User: The target is the bacterial ribonuclease VapC: MIVVDSSVWIDYFTGKNSPGVEKLDSLLGEELLAIGDLILVEVLQGFRADKDFRQARKLLLSLTVVNMLDTTIALKSAANFRTLRKKGITVRKTIDAIIATYCIENKITLLHSDKDFHPFHKYLKLKSAVAGT

The starting antibody Fv, numbered sequentially along each chain, is: VH: QITLKESGPTLVKPTQTLTLTCTFSGFVNGFDWMRASWIRQPPGKALEWLASISKGGIETNNPSLKSRLTVTKDTSKNQVVLTMTNMDPVDTATYYCARVRQTRRGGYFMSVWGQGTLVTVSS VL: DIQMTQSPSSLSTSVGDRVTITCRASQGISSNLAWYQQKPGKAPKLLIYAASRLHSGVASRFSGSGSGTDFTFTISSLQPEDVATYFCQQSYNGPATFGQGTKLEIK

Here is the predicted structure of the unmutated complex.
């Protein structure tokens, strides 16, 4: 199972051709693709036209939807944030720490194009689907 | 591994309507996202793109075929259906369906092809 | 419509030889070119996309190069299983169009 981050979804829906989008297209139908509930919020809130929102909602809900946050993940996400801070790395967004921690704890690969995930790959064994993203 | 298989009649008479079905197998999830094309190859001739269907279910047809083509997607059956009206002996060809992928620069290519089905149009 | 012209139309060469096939577009198509292999009675198989990118599972003896209007497909060392027709396809503008093909034989 591969979780796709909002950075890739936003590029896809805006028509940007990026390495992350190319990887996503190659994985459709071949791998079990998933979107987290927190990622749904980030992606869907960006649609201004009701028609575009409904179309994106239909497409995203056709994938596997996972619930990313519970008490266990909350505690482990806080611990991971503190570990990175002790290494001199400031995680900019709490949501990124939650997404990364969910993927680490469940041994799930994350497809992303956001360099803010690199410390989780480097120090906390986050698996990424596209090298150098 | 995704595989595609064309099904439908192998013989049609002139003026009849051809309906071909492409069935996707081995597709894990997210069929609503799938893009597909229909392509034909007359015996001994070059491949000709007929039509495509997008992830939103929007068809694009080869303008040289004057709207003889309709393509639909049935996500409940993992199928893409081609309908081609007013068949003529010159439409005799092997008909392929293909999964479409798109490059970074907006180009597209047929990453997986069905085995093809020969459709003969004769009296 | 963008016309794709392949050269040569047929080729006969020996096992182990380097094979070169060219494809010319009637207008610039950037790198929006794919190469396919079709064996007799079989469906086409994608080898190369985006002019030079090897499709997953394709042998490394196959390669592609070029941009704009002039494109080259190469087999570094011809194998017996490479007997097929090879053709290019553009998808830059208008209907996707295909070259007429190059029939490759061993002699």
């Amino acid at each position: 199972m591969i979780v796709v981050d909002s950075s890739v979804w936003i590029d896809y829906f805006t028509g940007k051709n990026s390495p992350g989008v190319e990887k996503l297209d190659s994985l459709l139908g071949e791998e079990l693709l998933a979107i987290g509930d927190l990622i749904l919020v980030e992606v869907l809130q960006g649609f201004r036209a009701d028609k575009d929102f409904r179309q994106a909602r239909k497409l995203l809900l056709s994938l596997t939807v996972v619930n990313m946050l519970d008490t266990t993940i909350a505690l482990k996400s806080a611990a991971n944030f503190r570990t990175l801070r002790k290494k001199g790395i400031t995680v900019r967004k709490t949501i990124d720490a939650i997404i990364a921690t969910y993927c680490i704890e469940n041994k799930i690969t994350l497809l992303h194009s956001d360099k803010d995930f690199h410390p989780f790959h480097k120090y906390l064994k986050l698996k990424s689907a596209v090298a150098g993203t | 591994q995704i595989t595609l298989k064309e099904s439908g009649p192998t013989l049609v008479k002139p003026t009849q309507t051809l309906t071909l079905t492409c069935t996707f197998s081995g597709f894990v999830n997210g069929f609503d996202w799938m893009r597909a094309s229909w392509i034909r190859q007359p015996p001994g001739k070059a491949l000709e793109w007929l039509a495509s269907i997008s992830k939103g279910g929007i068809e694009t047809n080869n303008p040289s075929l004057k709207s003889r083509l309709t393509v639909t997607k049935d996500t409940s059956k993992n199928q893409v259906v081609l309908t081609m009206t007013n068949m003529d002996p010159v439409d005799t060809a092997t008909y392929y369906c293909a999964r479409v992928r798109q490059t970074r620069r907006g180009g597209y290519f047929m990453s997986v092809w069905g085995q093809g089905t020969l459709v003969t149009v004769s009296s | 419509d963008i016309q794709m012209t392949q050269s040569p139309s047929s080729l006969s060469t020996s096992v182990g030889d380097r094979v070169t096939i060219t494809c010319r577009a009637s207008q610039g198509i950037s790198s929006n070119l794919a190469w396919y292999q079709q064996k007799p009675g079989k469906a086409p198989k994608l080898l190369i996309y985006a002019a030079s990118r090897l499709h997953s599972g394709v042998a490394s003896r196959f390669s592609g190069s070029g941009s704009g209007t002039d494109f080259t497909f190469t087999i570094s060392s011809l194998q017996p299983e490479d007997v097929a027709t090879y053709f290019c396809q553009q998808s830059y503008n208008g209907p996707a169009t295909f070259g007429q093909g190059t029939k490759l034989e061993i002699k």

Expert: All structures and binding changes here are computed predictions, not observations.

User: Heavy G26 grazes target G29, and heavy D32 rests against target S62. Does heavy G26→A/D32→P tend to improve or spoil binding?

Expert: It seems to do neither in the predictions, so the start remains the parent. Alanine finds no lasting contact, proline keeps the one with target S62, and heavy N29 leaves target L32. The aspartate's charge appears dispensable.

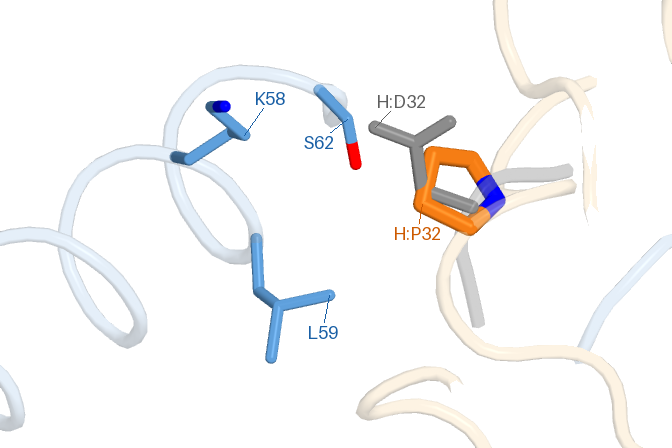
Heavy D32→P, with the old side chain gray, the new one orange, and target K58, L59 and S62 blue. Dashes in these pictures mark polar contacts in a single prediction; a bond that most other predictions lack is treated as absent in the text.

User: Heavy V28 lies along target G29 through L32, sharing a backbone hydrogen bond with that glycine, and heavy D32 touches target S62. Should I expect heavy V28→P/D32→Y to boost binding?

Expert: No, expect a steep decline. Proline, lacking an amide hydrogen, loses the backbone bond and also leaves target L32, while tyrosine moves to target K58 and L59. The missing bond is a plausible cause, though either change could contribute.

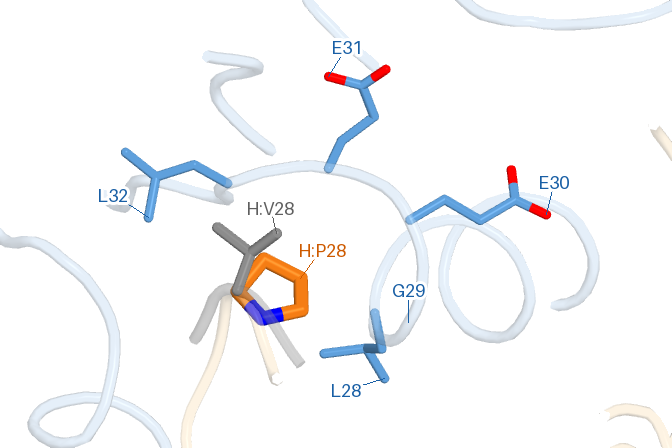
Heavy V28→P beside target L28 through L32.

User: Heavy G30 just brushes target S62 and L63, as heavy R105 does target N17. Does heavy G30→M/R105→Y give the target a stronger partner than the parent?

Expert: No, a far weaker one is predicted. Methionine reaches target L28, L33 and L63, and tyrosine stays peripheral. But heavy N29, D32 and W33 lose contacts with target T64, S62 and F13, respectively, suggesting that added bulk displaces CDR-H1.

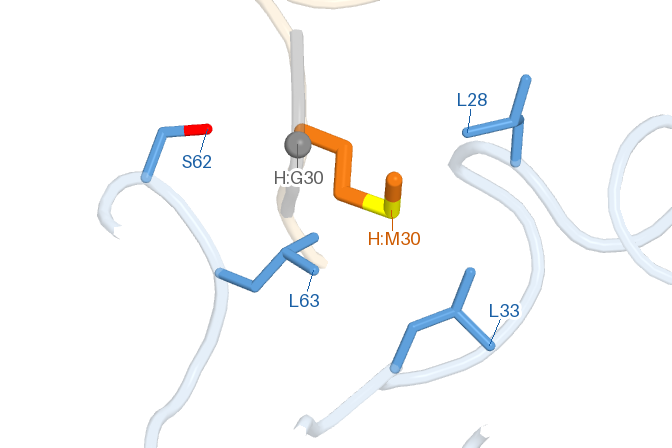
Heavy G30→M with target L28, L33, S62 and L63.

User: Does heavy G30→N alone, at that same glycine near target S62 and L63, improve or spoil binding?

Expert: It spoils predicted binding badly. Asparagine touches target L63, but heavy N29 loses target L32 and its hydrogen bond to the target L33 backbone, and heavy W33 leaves target F13. The loop may need glycine's small size or backbone freedom.

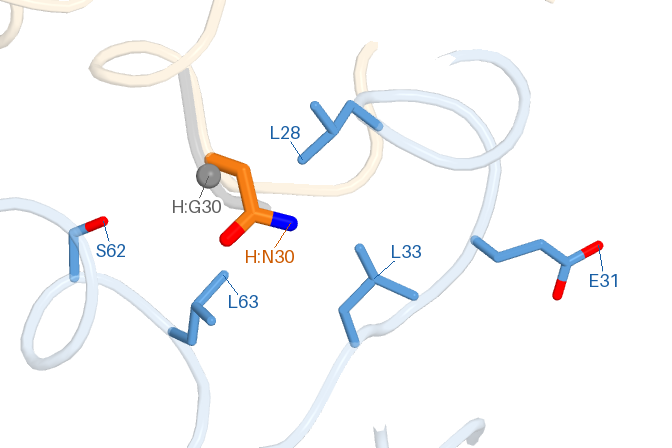
Heavy G30→N with target L33, S62 and L63.

User: Heavy F27 touches target G29, while heavy N29 touches target L32 and hydrogen-bonds to target T64 and the L33 backbone. Should I expect a boost from heavy F27→Y/N29→P?

Expert: No, expect a large decline. No reliable bound structure emerges, so new contacts are unknown. Proline cannot reproduce asparagine's side-chain hydrogen bonds, making it the likelier culprit.

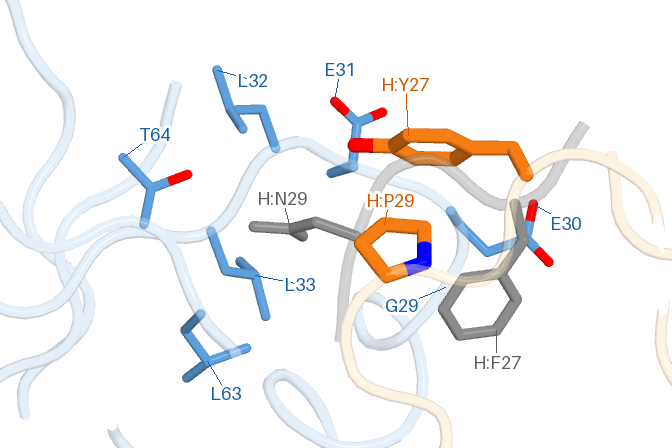
Heavy F27→Y/N29→P with target G29, L32, L33 and T64.

User: Heavy G30 skims target S62 and L63, and heavy R101 lies against target D25 and S26, forming a salt bridge with the aspartate. Is heavy G30→Q/R101→K a stronger partner?

Expert: No, it is modelled as weaker. Glutamine bonds to the backbones of target G29 and E31 and touches target L33 and L63, but heavy V28 loses its backbone bond. Lysine keeps the charge yet loses the salt bridge. Either loss could matter.

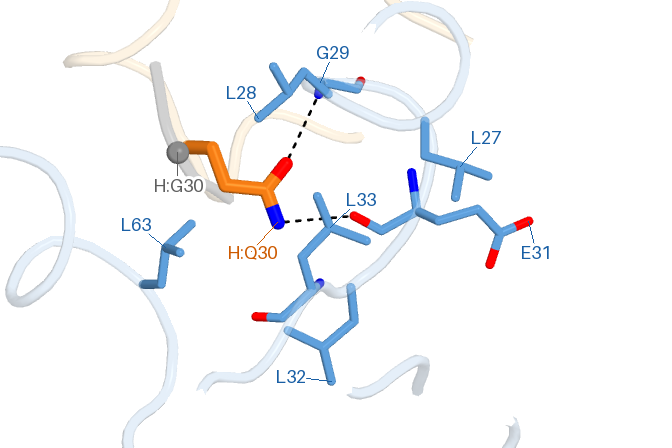
Heavy G30→Q with target G29, E31, L33 and L63.

User: Heavy W33 nestles among target W9, Y12, F13, L28, L59, L60 and L63, hydrogen-bonding to target S62 and the L59 backbone. Heavy R104 contacts target N17 and S18 and pairs with target E22. Does heavy W33→F/R104→A help or hurt?

Expert: It helps predicted binding, and this mutant becomes the parent. Phenylalanine gives up the hydrogen bonds and target F13 but keeps the other nonpolar contacts. Alanine retains a backbone bond to target N17 and touches target E22 without a salt bridge. Heavy R99 also loses its bridge to target E30. These contacts do not readily explain the gain, and neither change can be credited alone.

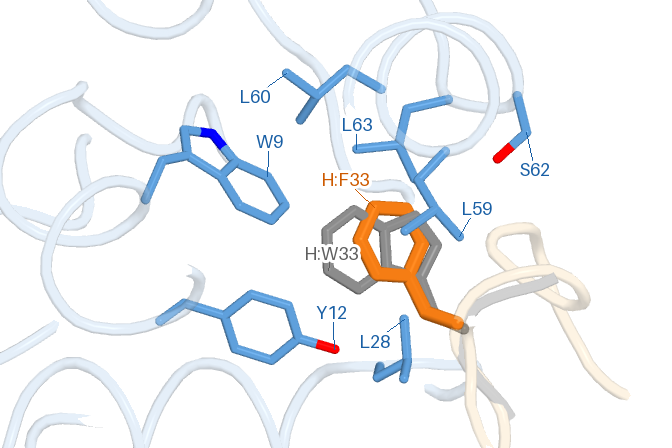
Heavy W33→F among target W9, Y12, L28, L59, L60 and L63.

User: Heavy G30 now grazes target L28 and L63. Does heavy G30→F make a stronger partner than the new parent?

Expert: No, the prediction is much weaker, with no dependable structure for the complex. Despite the nearby leucines, a ring probably cannot fit without disturbing the loop.

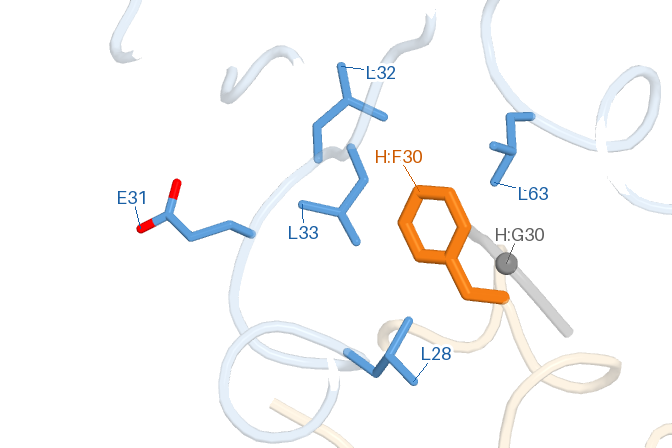
Heavy G30→F with target L28, L33 and L63.

User: Heavy V28 touches target E31 and L32 and keeps its backbone bond to target G29. Does heavy V28→N tend to improve or spoil binding?

Expert: It is predicted to spoil it. Those contacts survive, and new hydrogen bonds appear, including one to the target E30 backbone, so the contacts do not explain the decline. Stripping water from a polar side chain may cost more than the bonds repay.

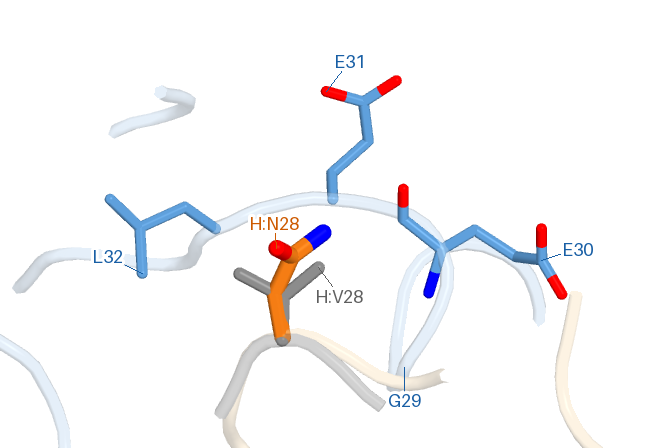
Heavy V28→N beside target G29 through L32.

User: Heavy D32 rests on target S62, and heavy G56 scarcely reaches target Q55. Should I expect heavy D32→P/G56→F to boost binding?

Expert: Yes, a boost is predicted, and both changes carry forward. Proline touches target L59 and S62, phenylalanine covers target F13, Q55 and L59, and heavy T75 gains a hydrogen bond to target K58. Since the earlier mutant with this proline was neutral, the ring's burial of nonpolar surface is a plausible explanation, though no mutant isolates it.

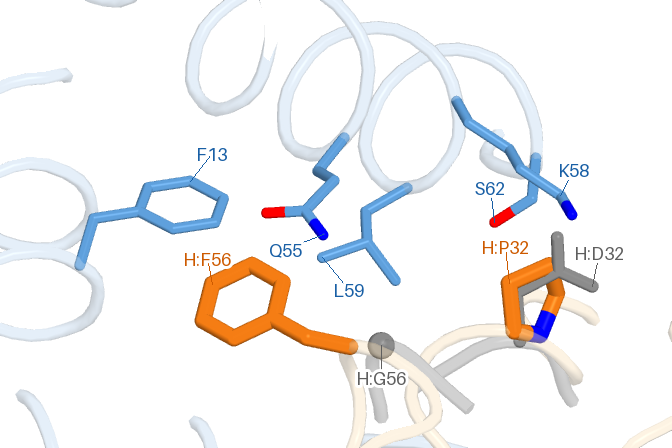
Heavy D32→P/G56→F with target F13, Q55, K58, L59 and S62.

User: Heavy N29 bonds to target L33 and T64 and touches target L63, while heavy G106 brushes target N17. Is heavy N29→L/G106→T a stronger partner than the parent?

Expert: No, it is computed to be far weaker, and its placement on the target is uncertain. Leucine's side chain cannot hydrogen-bond, which may be the problem, although replacing the glycine could also strain CDR-H3.

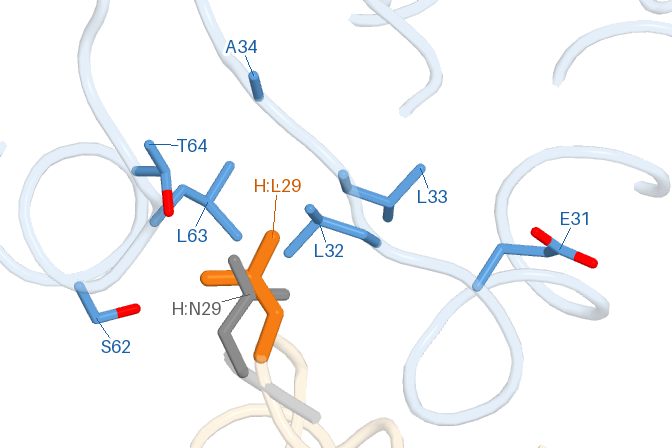
Heavy N29→L with target L33, L63 and T64.

User: Heavy R101 still lies against target D25 and S26 with its salt bridge. Does heavy R101→F improve or spoil binding?

Expert: It sharply worsens predicted binding. The ring contacts target E22, D25 and S26, but the bridge is gone, and heavy N29 loses target L63 and T64. A nonpolar ring seems poorly suited to this acidic patch.

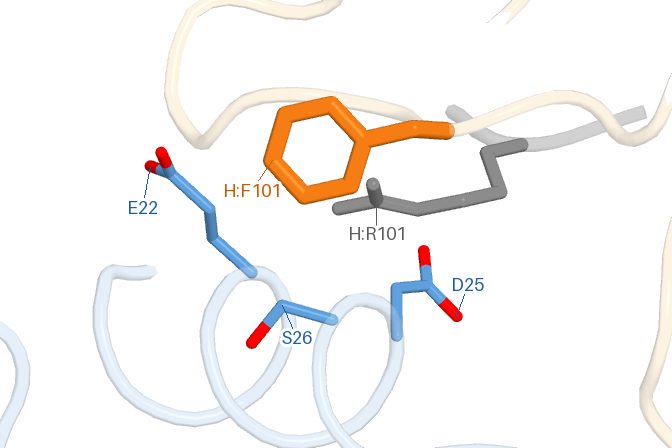
Heavy R101→F against target E22, D25 and S26.

User: Heavy F33 occupies the pocket of target W9, Y12, L28, L59, L60 and L63. Heavy R99 bonds to the target L28 backbone and, in this parent, again pairs with target E30. Should I expect a boost from heavy F33→V/R99→Q?

Expert: No, expect a severe drop. There is no trustworthy bound structure, but valine probably underfills the pocket, and neutral glutamine cannot form a salt bridge. Their effects cannot be separated.

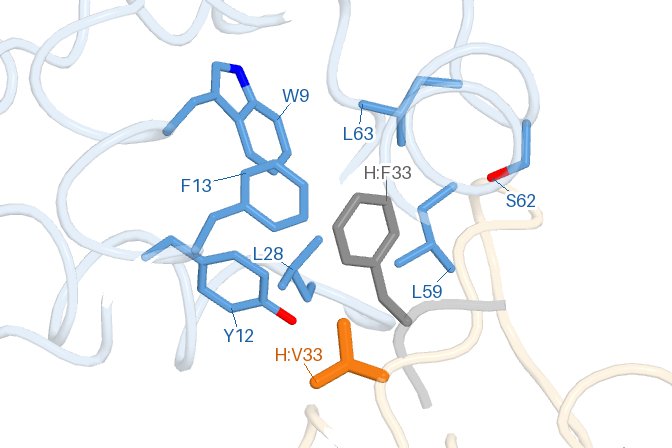
Heavy F33→V among target W9, Y12, L28, L59 and L63.

User: Returning to the arginine at target D25 and S26, does heavy R101→W make a stronger partner?

Expert: No, a much weaker one is expected. Tryptophan touches target E22, D25 and S26 without a salt bridge, and heavy R99 loses its own, although heavy R35 picks up target D25. As with phenylalanine, aromatic contact apparently cannot replace arginine.

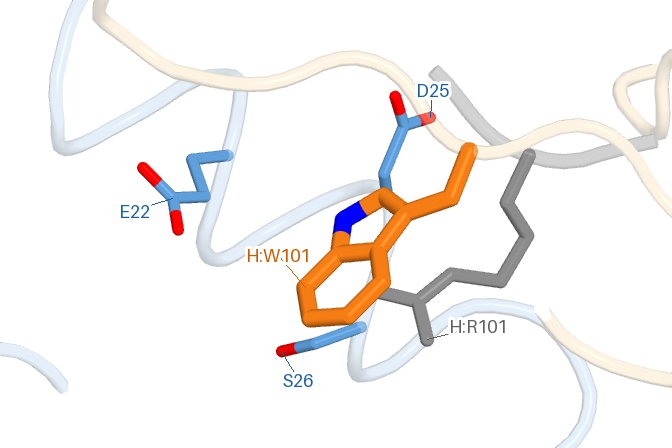
Heavy R101→W against target E22, D25 and S26.

User: Heavy K55 leans on target Y12 and L59. Does heavy K55→Q tend to improve or spoil binding?

Expert: It improves predicted binding, making this mutant the parent. Glutamine keeps both contacts and adds a hydrogen bond to target Y12, while heavy R35 gains a salt bridge with target D25. A neutral amide probably suits this largely nonpolar spot better than a charge.

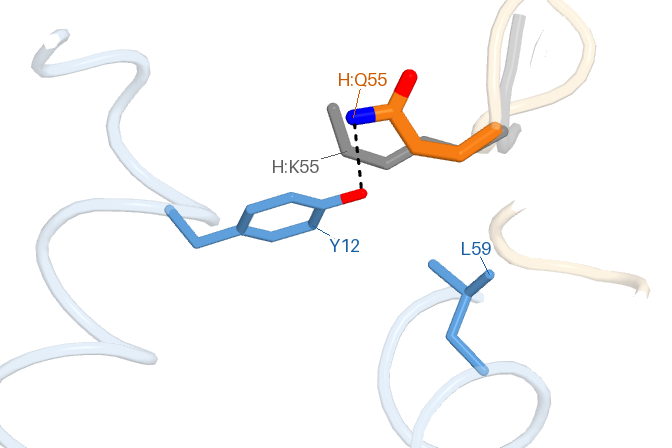
Heavy K55→Q beside target Y12 and L59.

User: Heavy N29 holds target L33, L63 and T64, and heavy R35 has that bridge to target D25. Should I expect heavy N29→D/R35→E to boost binding?

Expert: No, expect a decline. Aspartate keeps only the bond to target T64, and glutamate makes no stable contact. Losing asparagine's hydrogen-bond donor and adding negative charge near an acidic surface may both contribute.

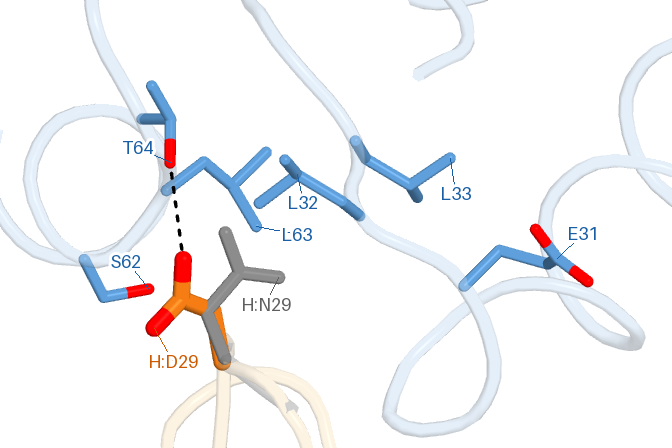
Heavy N29→D with target L33, L63 and T64.

User: Heavy N29 has those same contacts, and heavy R99 engages target L28 and E30. Does heavy N29→I/R99→W give the target a stronger partner?

Expert: No, a far weaker one in the predictions. Isoleucine touches only target L32 and tryptophan only target G29, while heavy V28 loses its backbone bond. Nonpolar contact seemingly cannot make up for the lost polar network.

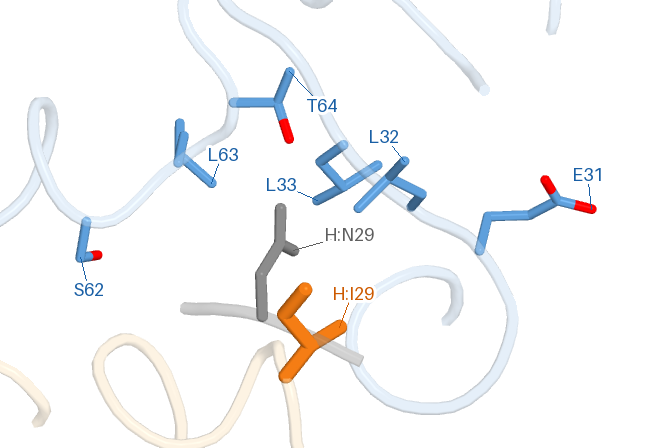
Heavy N29→I with target L32, L33, L63 and T64.

User: Which design comes out best overall?

Expert: The mutant carrying heavy D32→P/W33→F/K55→Q/G56→F/R104→A, with the light chain unchanged. It is predicted to bind far better than the start, with a confidently modelled interface: VH: QITLKESGPTLVKPTQTLTLTCTFSGFVNGFPFMRASWIRQPPGKALEWLASISQFGIETNNPSLKSRLTVTKDTSKNQVVLTMTNMDPVDTATYYCARVRQTARGGYFMSVWGQGTLVTVSS VL: DIQMTQSPSSLSTSVGDRVTITCRASQGISSNLAWYQQKPGKAPKLLIYAASRLHSGVASRFSGSGSGTDFTFTISSLQPEDVATYFCQQSYNGPATFGQGTKLEIK

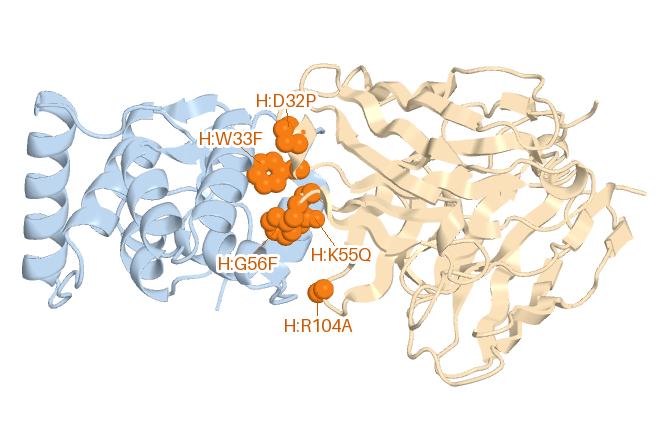
The final complex, with the target pale blue, the binder pale orange and the changed side chains as orange spheres.

User: What does this target want from a binder?

Expert: The predictions favor aromatic rings on its hydrophobic face: heavy F33 in the pocket around target W9, Y12 and the leucines, and heavy F56 over target F13 and L59. Beside them, heavy P32 fits, and neutral heavy Q55 is preferred to lysine.

At the acidic patch they favor arginine, most clearly heavy R101 at target D25. Heavy R35, heavy R99 and light R53 also pair with target D25, E30 and E22, respectively, though none is tested alone, while heavy R104 appears dispensable.

They also favor preserving heavy V28, N29 and G30: a small nonpolar residue with its backbone bond intact, an amide bonding to target L33 and T64, and a glycine. Every mutant altering these fares worse. The predictions thus argue against disturbing that stretch or swapping a paired arginine for a ring, even when new contacts appear.